# Point mutations in a nanobody modelled against ribosomal protein bS20

The starting design was a nanobody (VHH) of 120 residues, modelled against a largely helical surface of small ribosomal subunit protein bS20 from an Alphaproteobacteria bacterium. All structures and binding outcomes here are predictions from a computed interface, not measurements.

Target sequence: MANLLQSKKRIRANARRAEVNKSRKSRIRTFVKNVELALESGNAEEASAALKAAQPELMRGVTKGVMHKKTASRKVSRLAKRVKALSA

Starting nanobody sequence: EVQLVESGGGLVQAGGSLRLSCAASGFTFSRRLMYWYRQAPGKEREWVAAIFSLDNTAYADSVKGRFTISRDNSKNTVYLQMNSLKPEDTAVYYCNVWARVRGGPLESYWGQGTQVTVSS

Here is the predicted structure of the unmutated complex.
């Protein structure tokens, strides 16, 4: 009986943690989308600015454990290549 | 030199409205990506809204439908219209731009901030 009650507590705590992580992932996606919107505008300075604003949000995702360091670095690198190509 | 000056903050009742202004100088204002951020006491600064070169906009989930970012290029000013204000919106509000001055590096510039206090 006590183990069942502890299991229900853990299920609720896990659901709460999942909701917080969903919100953090949603904010990260929004900043990445802002970079993509800036790239569509064709304005290289704007795209560079959007990427600079997104980098700390991606790094926060790594710090908070919702994104792996290599995943964040790869995403920044891929966006940076697209931004650089816009200037070429 | 790049300067950003926020104004329009104040004390307002929940459900009320305020319009913030950010007067900009020292860079090419039109078609520039500009942001609003806010910081509540004891919390990290959080993004609120952005306006892009084509005047398309983006908002944090917490303010969608209540806040509107806009600009007036003739006045070099960005606005944040805040409607249906909640106590949770209490914070210092900052405008922000990333700009390159005279071929230098792209740098981040912030205003001094304007206090918004929403009472219940």
């Amino acid at each position: 009986m006590a183990n069942l009650l502890q299991s229900k507590k853990r299920i609720r705590a896990n659901a709460r943690r999942a909701e917080v992580n969903k919100s953090r992932k949603s904010r990260i996606r929004t900043f990445v989308k802002n970079v993509e919107l800036a790239l569509e505008s064709g304005n290289a300075e704007e795209a560079s600015a959007a990427l600079k604003a997104a980098q700390p949000e991606l790094m926060r995702g790594v710090t908070k454990g919702v994104m792996h360091k290599k995943t964040a670095s790869r995403k920044v690198s891929r966006l940076a290549k697209r931004v650089k190509a816009l200037s070429a | 030199e790049v300067q950003l000056v926020e104004s329009g903050g104040g004390l307002v009742q929940a459900g009320g409205s305020l319009r913030l202004s950010c007067a900009a100088s020292g860079f090419t204002f039109s078609r520039r990506l500009m942001y609003w951020y806010r910081q509540a006491p004891g919390k990290e600064r959080e993004w609120v809204a952005a306006i892009f070169s084509l005047d398309n906009t983006a908002y944090a989930d917490s303010v969608k439908g209540r806040f509107t970012i806009s600009r007036d290029n003739s006045k070099n000013t960005v606005y944040l219209q805040m409607n249906s204000l909640k106590p949770e919106d209490t914070a210092v509000y900052y405008c922000n731009v990333w700009a390159r001055v005279r071929g230098g590096p792209l740098e981040s510039y912030w205003g001094q901030g304007t206090q918004v206090t929403v009472s219940s």

Residues are numbered sequentially along each chain, not by an antibody scheme. In the binder's CDR1, Leu33 rested on target Glu46, Ala49 and Ala50, and Tyr35 on target Ala53. In CDR2, Phe52 lay against target Asn34 and Glu46, while Ser53 hydrogen-bonded to that glutamate. In CDR3, Trp98 and Leu106 covered the surface around target Ala49, and Arg100 formed a salt bridge with target Glu45. The framework also took part: Trp47 met target Thr30 and Phe31, Glu44 paired with target Arg60, and Asp61 hydrogen-bonded to target Ser26.

Each mutant was made from the running best and compared with it.

## Glutamine in place of Ala58

Binder Ala58, in CDR2, only grazed target Asn34. With glutamine there, the modelled interface improved, and the mutant became the running best. Gln58 lay against target Lys33 and Leu37, and binder Glu44 gained a salt bridge to target Lys64. The longer side chain probably reached surface that alanine's methyl group could not.

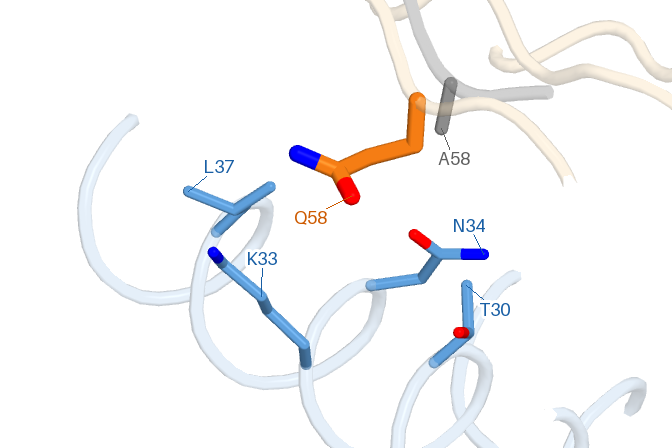
Glutamine (orange, new) in place of binder Ala58 (gray, old), with target Thr30, Lys33, Asn34 and Leu37 in blue. Dashes in these pictures mark polar contacts in a single prediction; the description keeps to bonds found in a majority of the models.

## Serine in place of Leu106

In the running best, Leu106 of CDR3 sat on target Ser48, Ala49 and Lys52. Serine was predicted to weaken binding greatly, so leucine stayed. The mutant could not be placed reliably on the target. A small polar side chain would plausibly leave bare the patch that leucine had covered.

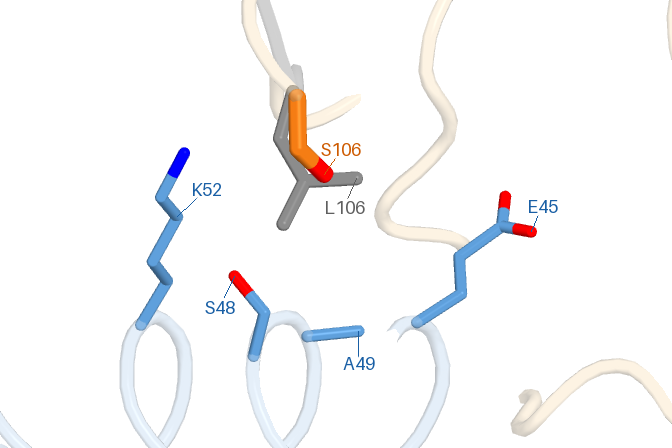
Serine in place of binder Leu106, with target Glu45, Ser48, Ala49 and Lys52.

## Glycine in place of Asp55

Binder Asp55, in CDR2, had no consistent contact with the target. The predicted effect of glycine was neutral, and the mutation was not kept. Glycine made no lasting contact either, which suggests that this side chain mattered little. Hydrogen bonds appeared from binder Leu33 to target Glu46 and from binder Ser53 to target Asn43, without evident benefit.

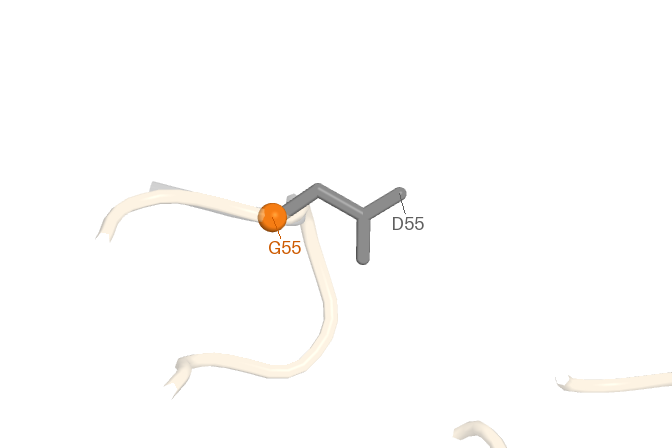
Glycine in place of binder Asp55, with no target residue near enough to be drawn.

## Leucine in place of Phe52

The ring of binder Phe52 touched target Asn34, Leu37 and Glu46. The leucine mutant was expected to be a much stronger binder and became the running best.

Leu52 kept those neighbours and added target Ala38, so a branched side chain may have fitted this helix better than a flat ring. Backbone hydrogen bonds formed between binder Arg31 and target Asn43 and between binder Leu33 and target Glu46, and binder Tyr35 reached target Phe31. Binder Glu44 lost its bridge to target Lys64, and binder Gln58 left target Leu37.

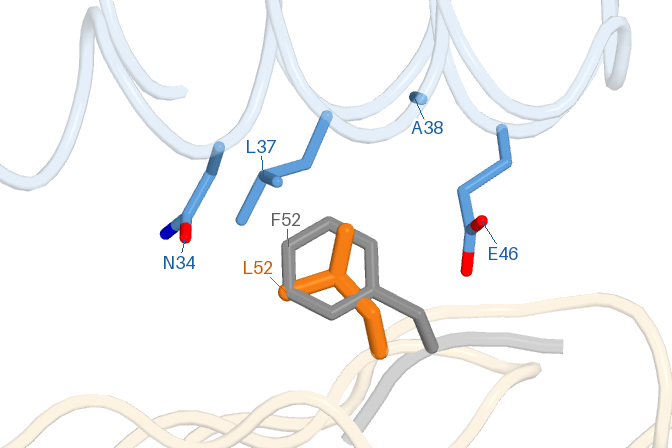
Leucine in place of binder Phe52, with target Asn34, Leu37, Ala38 and Glu46.

## Glutamate in place of Gln58

Binder Gln58 now rested on target Thr30. With glutamate, similar in shape but negatively charged, the modelled interface deteriorated sharply, and glutamine was retained.

Glu58 still touched target Thr30 and formed a salt bridge with target Lys33, while binder Glu44 gained one with target Arg60. However, binder Arg31 lost its backbone bond to target Asn43, and binder Arg32 and Leu52 lost their packing against target Glu45 and Glu46, respectively. These distant losses may have outweighed the new charge pairs, which often contribute little when exposed to water.

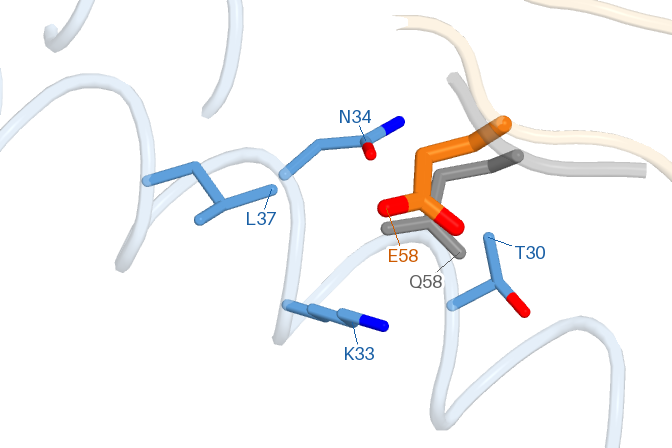
Glutamate in place of binder Gln58, with target Thr30, Lys33, Asn34 and Leu37.

## Lysine in place of Leu106

Binder Leu106 still covered target Ser48, Ala49 and Lys52. The lysine mutant was far less likely to bind, by the model, and was set aside. No dependable bound arrangement emerged. Repulsion from target Lys52 could have contributed, but uncharged serine had also fared badly, so the simpler inference is that the position needed a nonpolar side chain.

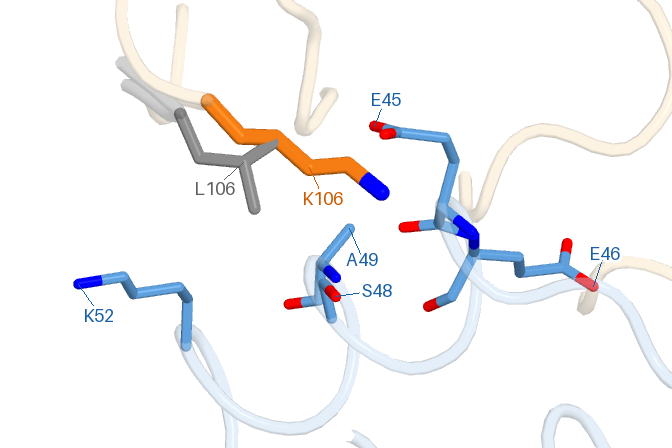
Lysine in place of binder Leu106, laid onto the earlier design's pose, with target Glu45, Glu46, Ser48, Ala49 and Lys52.

## Leucine in place of Gln58

This mutation exchanged the amide of binder Gln58, beside target Thr30, for a branched hydrocarbon. The predicted effect was strongly negative, and glutamine stayed. The complex was too uncertain for contacts to explain the result. Glutamine had outperformed alanine, glutamate and leucine, suggesting a preference for a long, polar, uncharged residue.

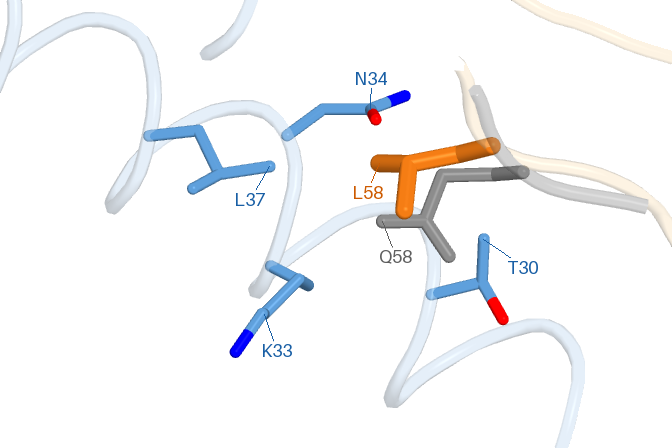
Leucine in place of binder Gln58, with target Thr30, Lys33, Asn34 and Leu37.

## Glutamine in place of Ala50

Binder Ala50, in CDR2, made only glancing contact with target Asn34. Glutamine was predicted to weaken binding and was not carried forward. Gln50 hydrogen-bonded to that asparagine, and binder Ser53 gained a hydrogen bond to target Asn43, so the contacts do not account for the decline. Fitting a larger polar group here may have cost more than the bonds repaid.

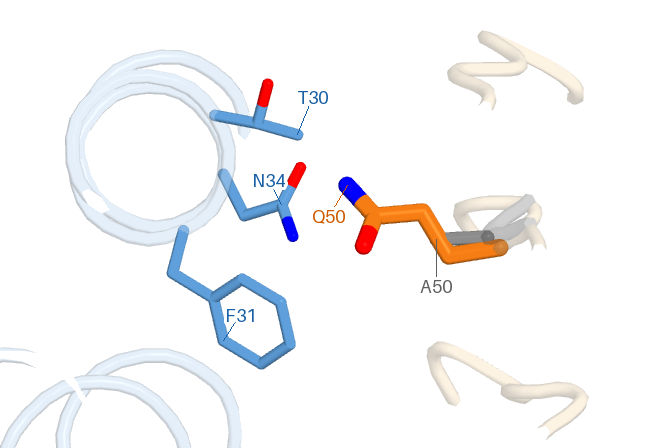
Glutamine in place of binder Ala50, with target Thr30, Phe31 and Asn34.

## Asparagine in place of Leu52

Binder Leu52 nestled among target Asn34, Leu37, Ala38 and Glu46. With asparagine, the design was expected to be a much weaker binder, and leucine was kept. Asn52 traded that packing for a hydrogen bond to the backbone of target Leu37. Among other shifts, binder Leu33 lost its backbone bond to target Glu46, and binder Trp47 left target Arg27. Since asparagine is close to leucine in size, its polarity was the likely problem.

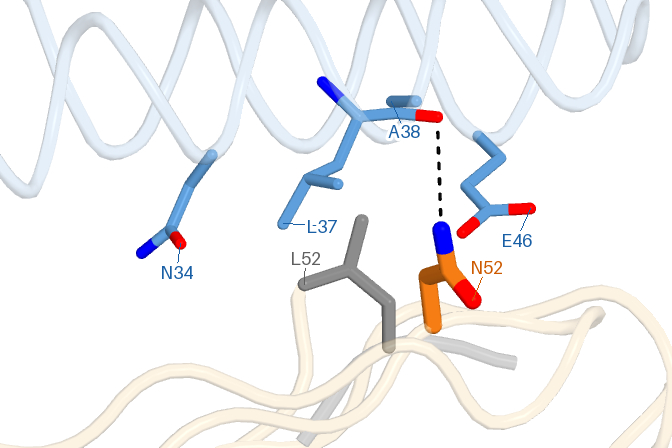
Asparagine in place of binder Leu52, with target Asn34, Leu37, Ala38 and Glu46.

## Arginine in place of Leu52

The target neighbours of binder Leu52 included acidic Glu46 as well as nonpolar Leu37 and Ala38. Arginine made the modelled interface deteriorate greatly, leaving the running best unchanged.

Arg52 formed a salt bridge with target Glu46 and still touched Leu37, but no longer lay against Asn34 or Ala38. Although binder Glu44 and Gln58 gained polar contacts, binder Arg31 lost its bond to target Asn43, and binder Arg32 its hold on target Glu45. Together with phenylalanine and asparagine, arginine pointed to a site suited to a compact nonpolar residue.

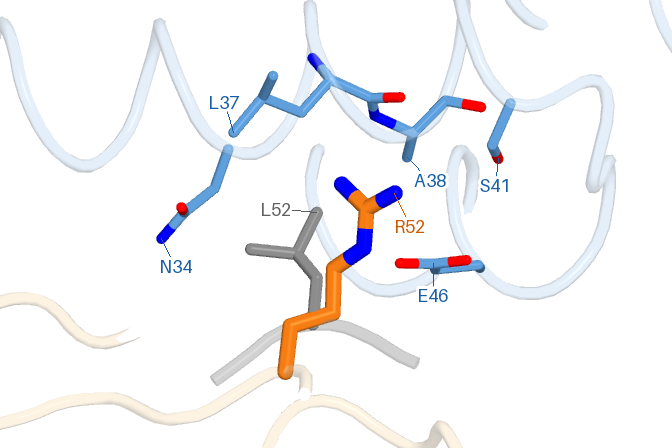
Arginine in place of binder Leu52, with target Asn34, Leu37, Ala38, Ser41 and Glu46.

## Tyrosine in place of Arg31

Binder Arg31, in CDR1, made a backbone hydrogen bond with Asn43 in a target loop. By the model, the tyrosine mutant was much less likely to bind, and it was dropped. Tyr31 merely brushed target Asn43 and Glu46, and the backbone bond between binder Leu33 and target Glu46 also disappeared. The new side chain may have changed how CDR1 sat, disturbing even main-chain contacts.

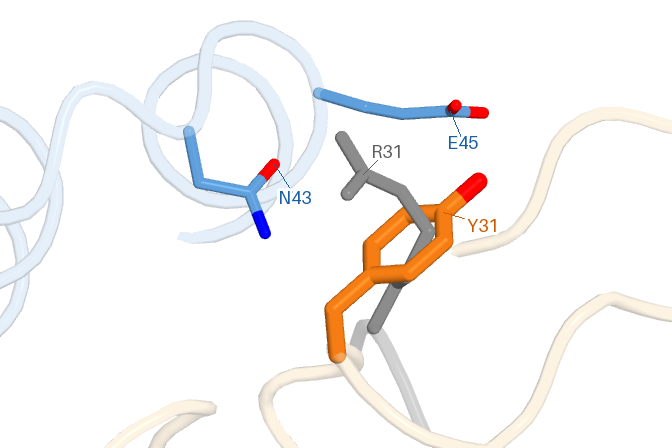
Tyrosine in place of binder Arg31, with target Asn43 and Glu45.

## Isoleucine in place of Ser53

Binder Ser53 held target Glu46 through both backbone and side-chain hydrogen bonding. Isoleucine had a large negative predicted effect, so serine remained.

Ile53 kept the backbone bond and pressed against target Ser41, Asn43 and Glu46, but had no hydroxyl to offer the glutamate. Binder Arg31 lost its bond to target Asn43, and binder Leu52 and Asn56 drew away from target Glu46 and Leu37, respectively. Both the missing hydroxyl and the added bulk may have been responsible.

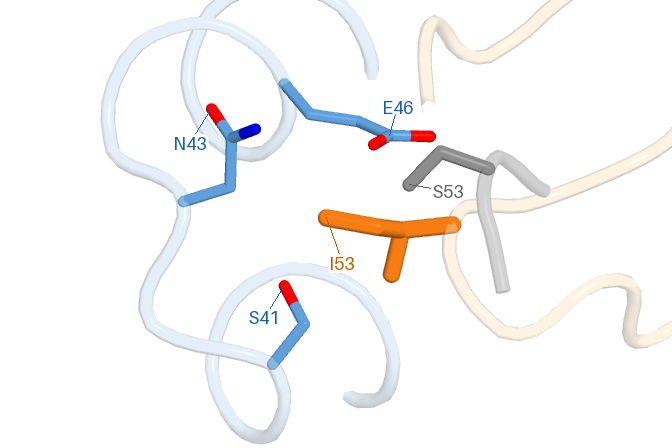
Isoleucine in place of binder Ser53, with target Ser41, Asn43 and Glu46.

## Histidine in place of Arg32

Binder Arg32, in CDR1, lay along target Glu45 and formed a salt bridge with it. Histidine left predicted binding about the same and was not adopted. His32 hydrogen-bonded to the same glutamate, suggesting that a hydrogen bond could stand in for the charge pair.

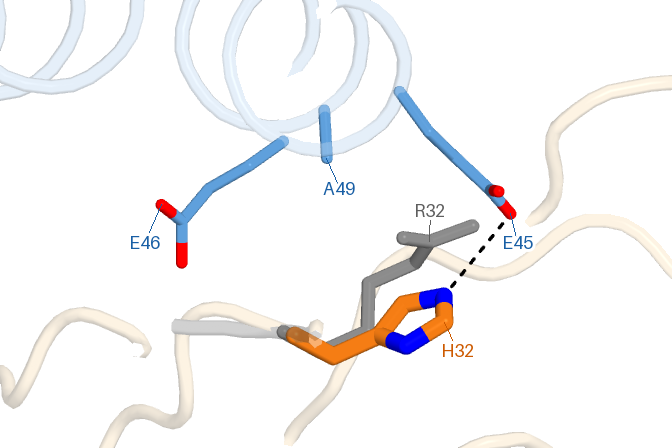
Histidine in place of binder Arg32, with target Glu45, Glu46 and Ala49.

## Tyrosine in place of Arg32

The running best therefore still had Arg32 paired with target Glu45. Tyrosine was predicted to strengthen binding, and this mutant became the running best. Tyr32 hydrogen-bonded to target Glu45 and lay against both it and Ala49, while binder Arg31 also settled against that glutamate. Tyrosine probably gained by keeping a polar link while covering target Ala49, as neither arginine nor histidine had done.

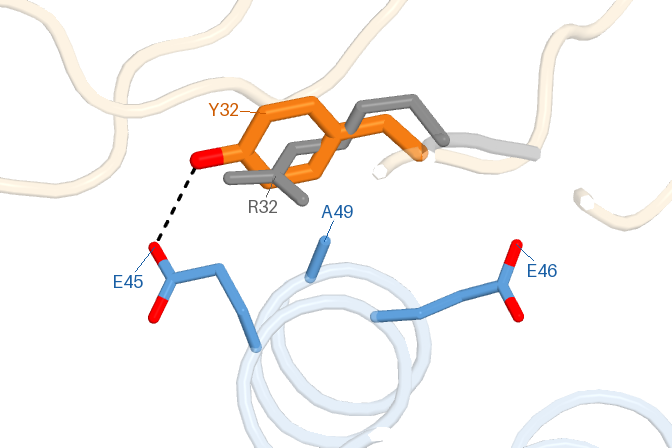
Tyrosine in place of binder Arg32, with target Glu45, Glu46 and Ala49.

## Phenylalanine in place of Tyr35

Binder Tyr35, in CDR1, touched target Phe31 and Ala53. With phenylalanine, the modelled interface was essentially unchanged, and tyrosine was retained. Phe35 made the same contacts, implying that the hydroxyl added little.

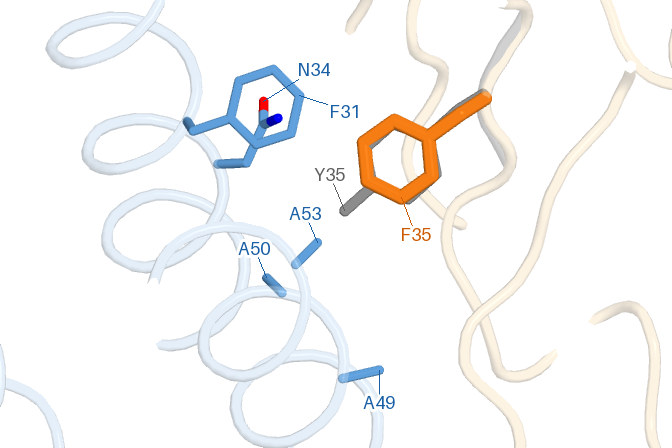
Phenylalanine in place of binder Tyr35, with target Phe31, Asn34, Ala49, Ala50 and Ala53.

## Glutamate in place of Tyr35

This mutation removed the ring that binder Tyr35 laid against target Phe31 and Ala53. The mutant was expected to be a far weaker binder and was not kept. Its position on the target could not be modelled with confidence. Because phenylalanine had been tolerated, the likely cause was exchanging an aromatic ring for a charge beside nonpolar residues.

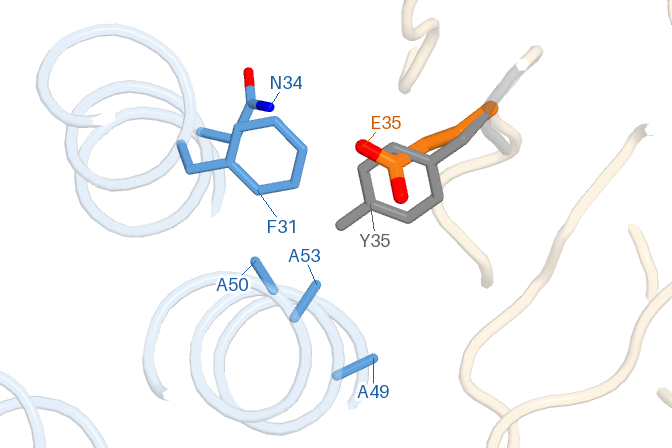
Glutamate in place of binder Tyr35, laid onto the earlier design's pose, with target Phe31, Asn34, Ala49, Ala50 and Ala53.

## The design with Tyr32, Leu52 and Gln58

The best design overall carried glutamine in place of Ala58, leucine in place of Phe52 and tyrosine in place of Arg32. Its interface was modelled with confidence, and it was expected to be a much stronger binder than the starting design, with Leu52 providing the largest predicted step.

Final nanobody sequence: EVQLVESGGGLVQAGGSLRLSCAASGFTFSRYLMYWYRQAPGKEREWVAAILSLDNTQYADSVKGRFTISRDNSKNTVYLQMNSLKPEDTAVYYCNVWARVRGGPLESYWGQGTQVTVSS

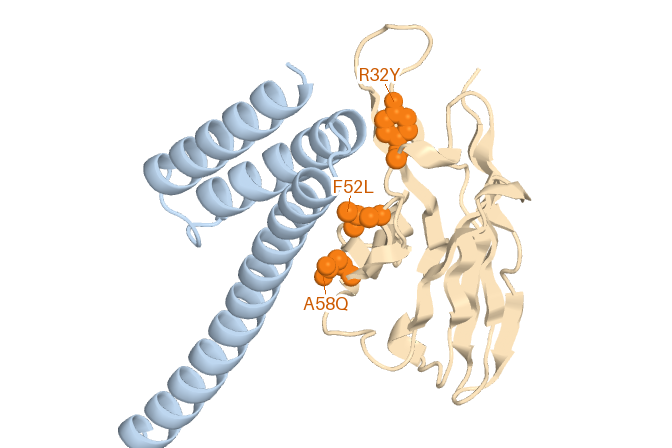
The whole final complex, with the target pale blue, the binder pale orange and the side chains of Tyr32, Leu52 and Gln58 as orange spheres.

## What the predictions favored

The predictions favored nonpolar coverage of the target's helical surface. This meant a compact aliphatic residue at binder position 52 against target Leu37 and Ala38, leucine at 106 over target Ser48, Ala49 and Lys52, and an aromatic ring at 35 against target Phe31 and Ala53. Binder Leu33, Trp47 and Trp98 extended the packing, and Arg100 paired with target Glu45, although none of these was varied.

Around target Asn43, Glu45 and Glu46, the model preferred a hydrogen-bonding set of binder residues: arginine at 31, tyrosine at 32 and a small serine at 53. Elsewhere in CDR2, it favored neutral glutamine at 58 and alanine over glutamine at 50.

The changes to avoid were polar or charged replacements for the binder's leucines at 52 and 106, an acid at 35 or 58, leucine at 58, tyrosine at 31 and extra bulk at 50 or 53. A new salt bridge or hydrogen bond did not improve predicted binding when it came at the expense of existing packing and backbone contacts.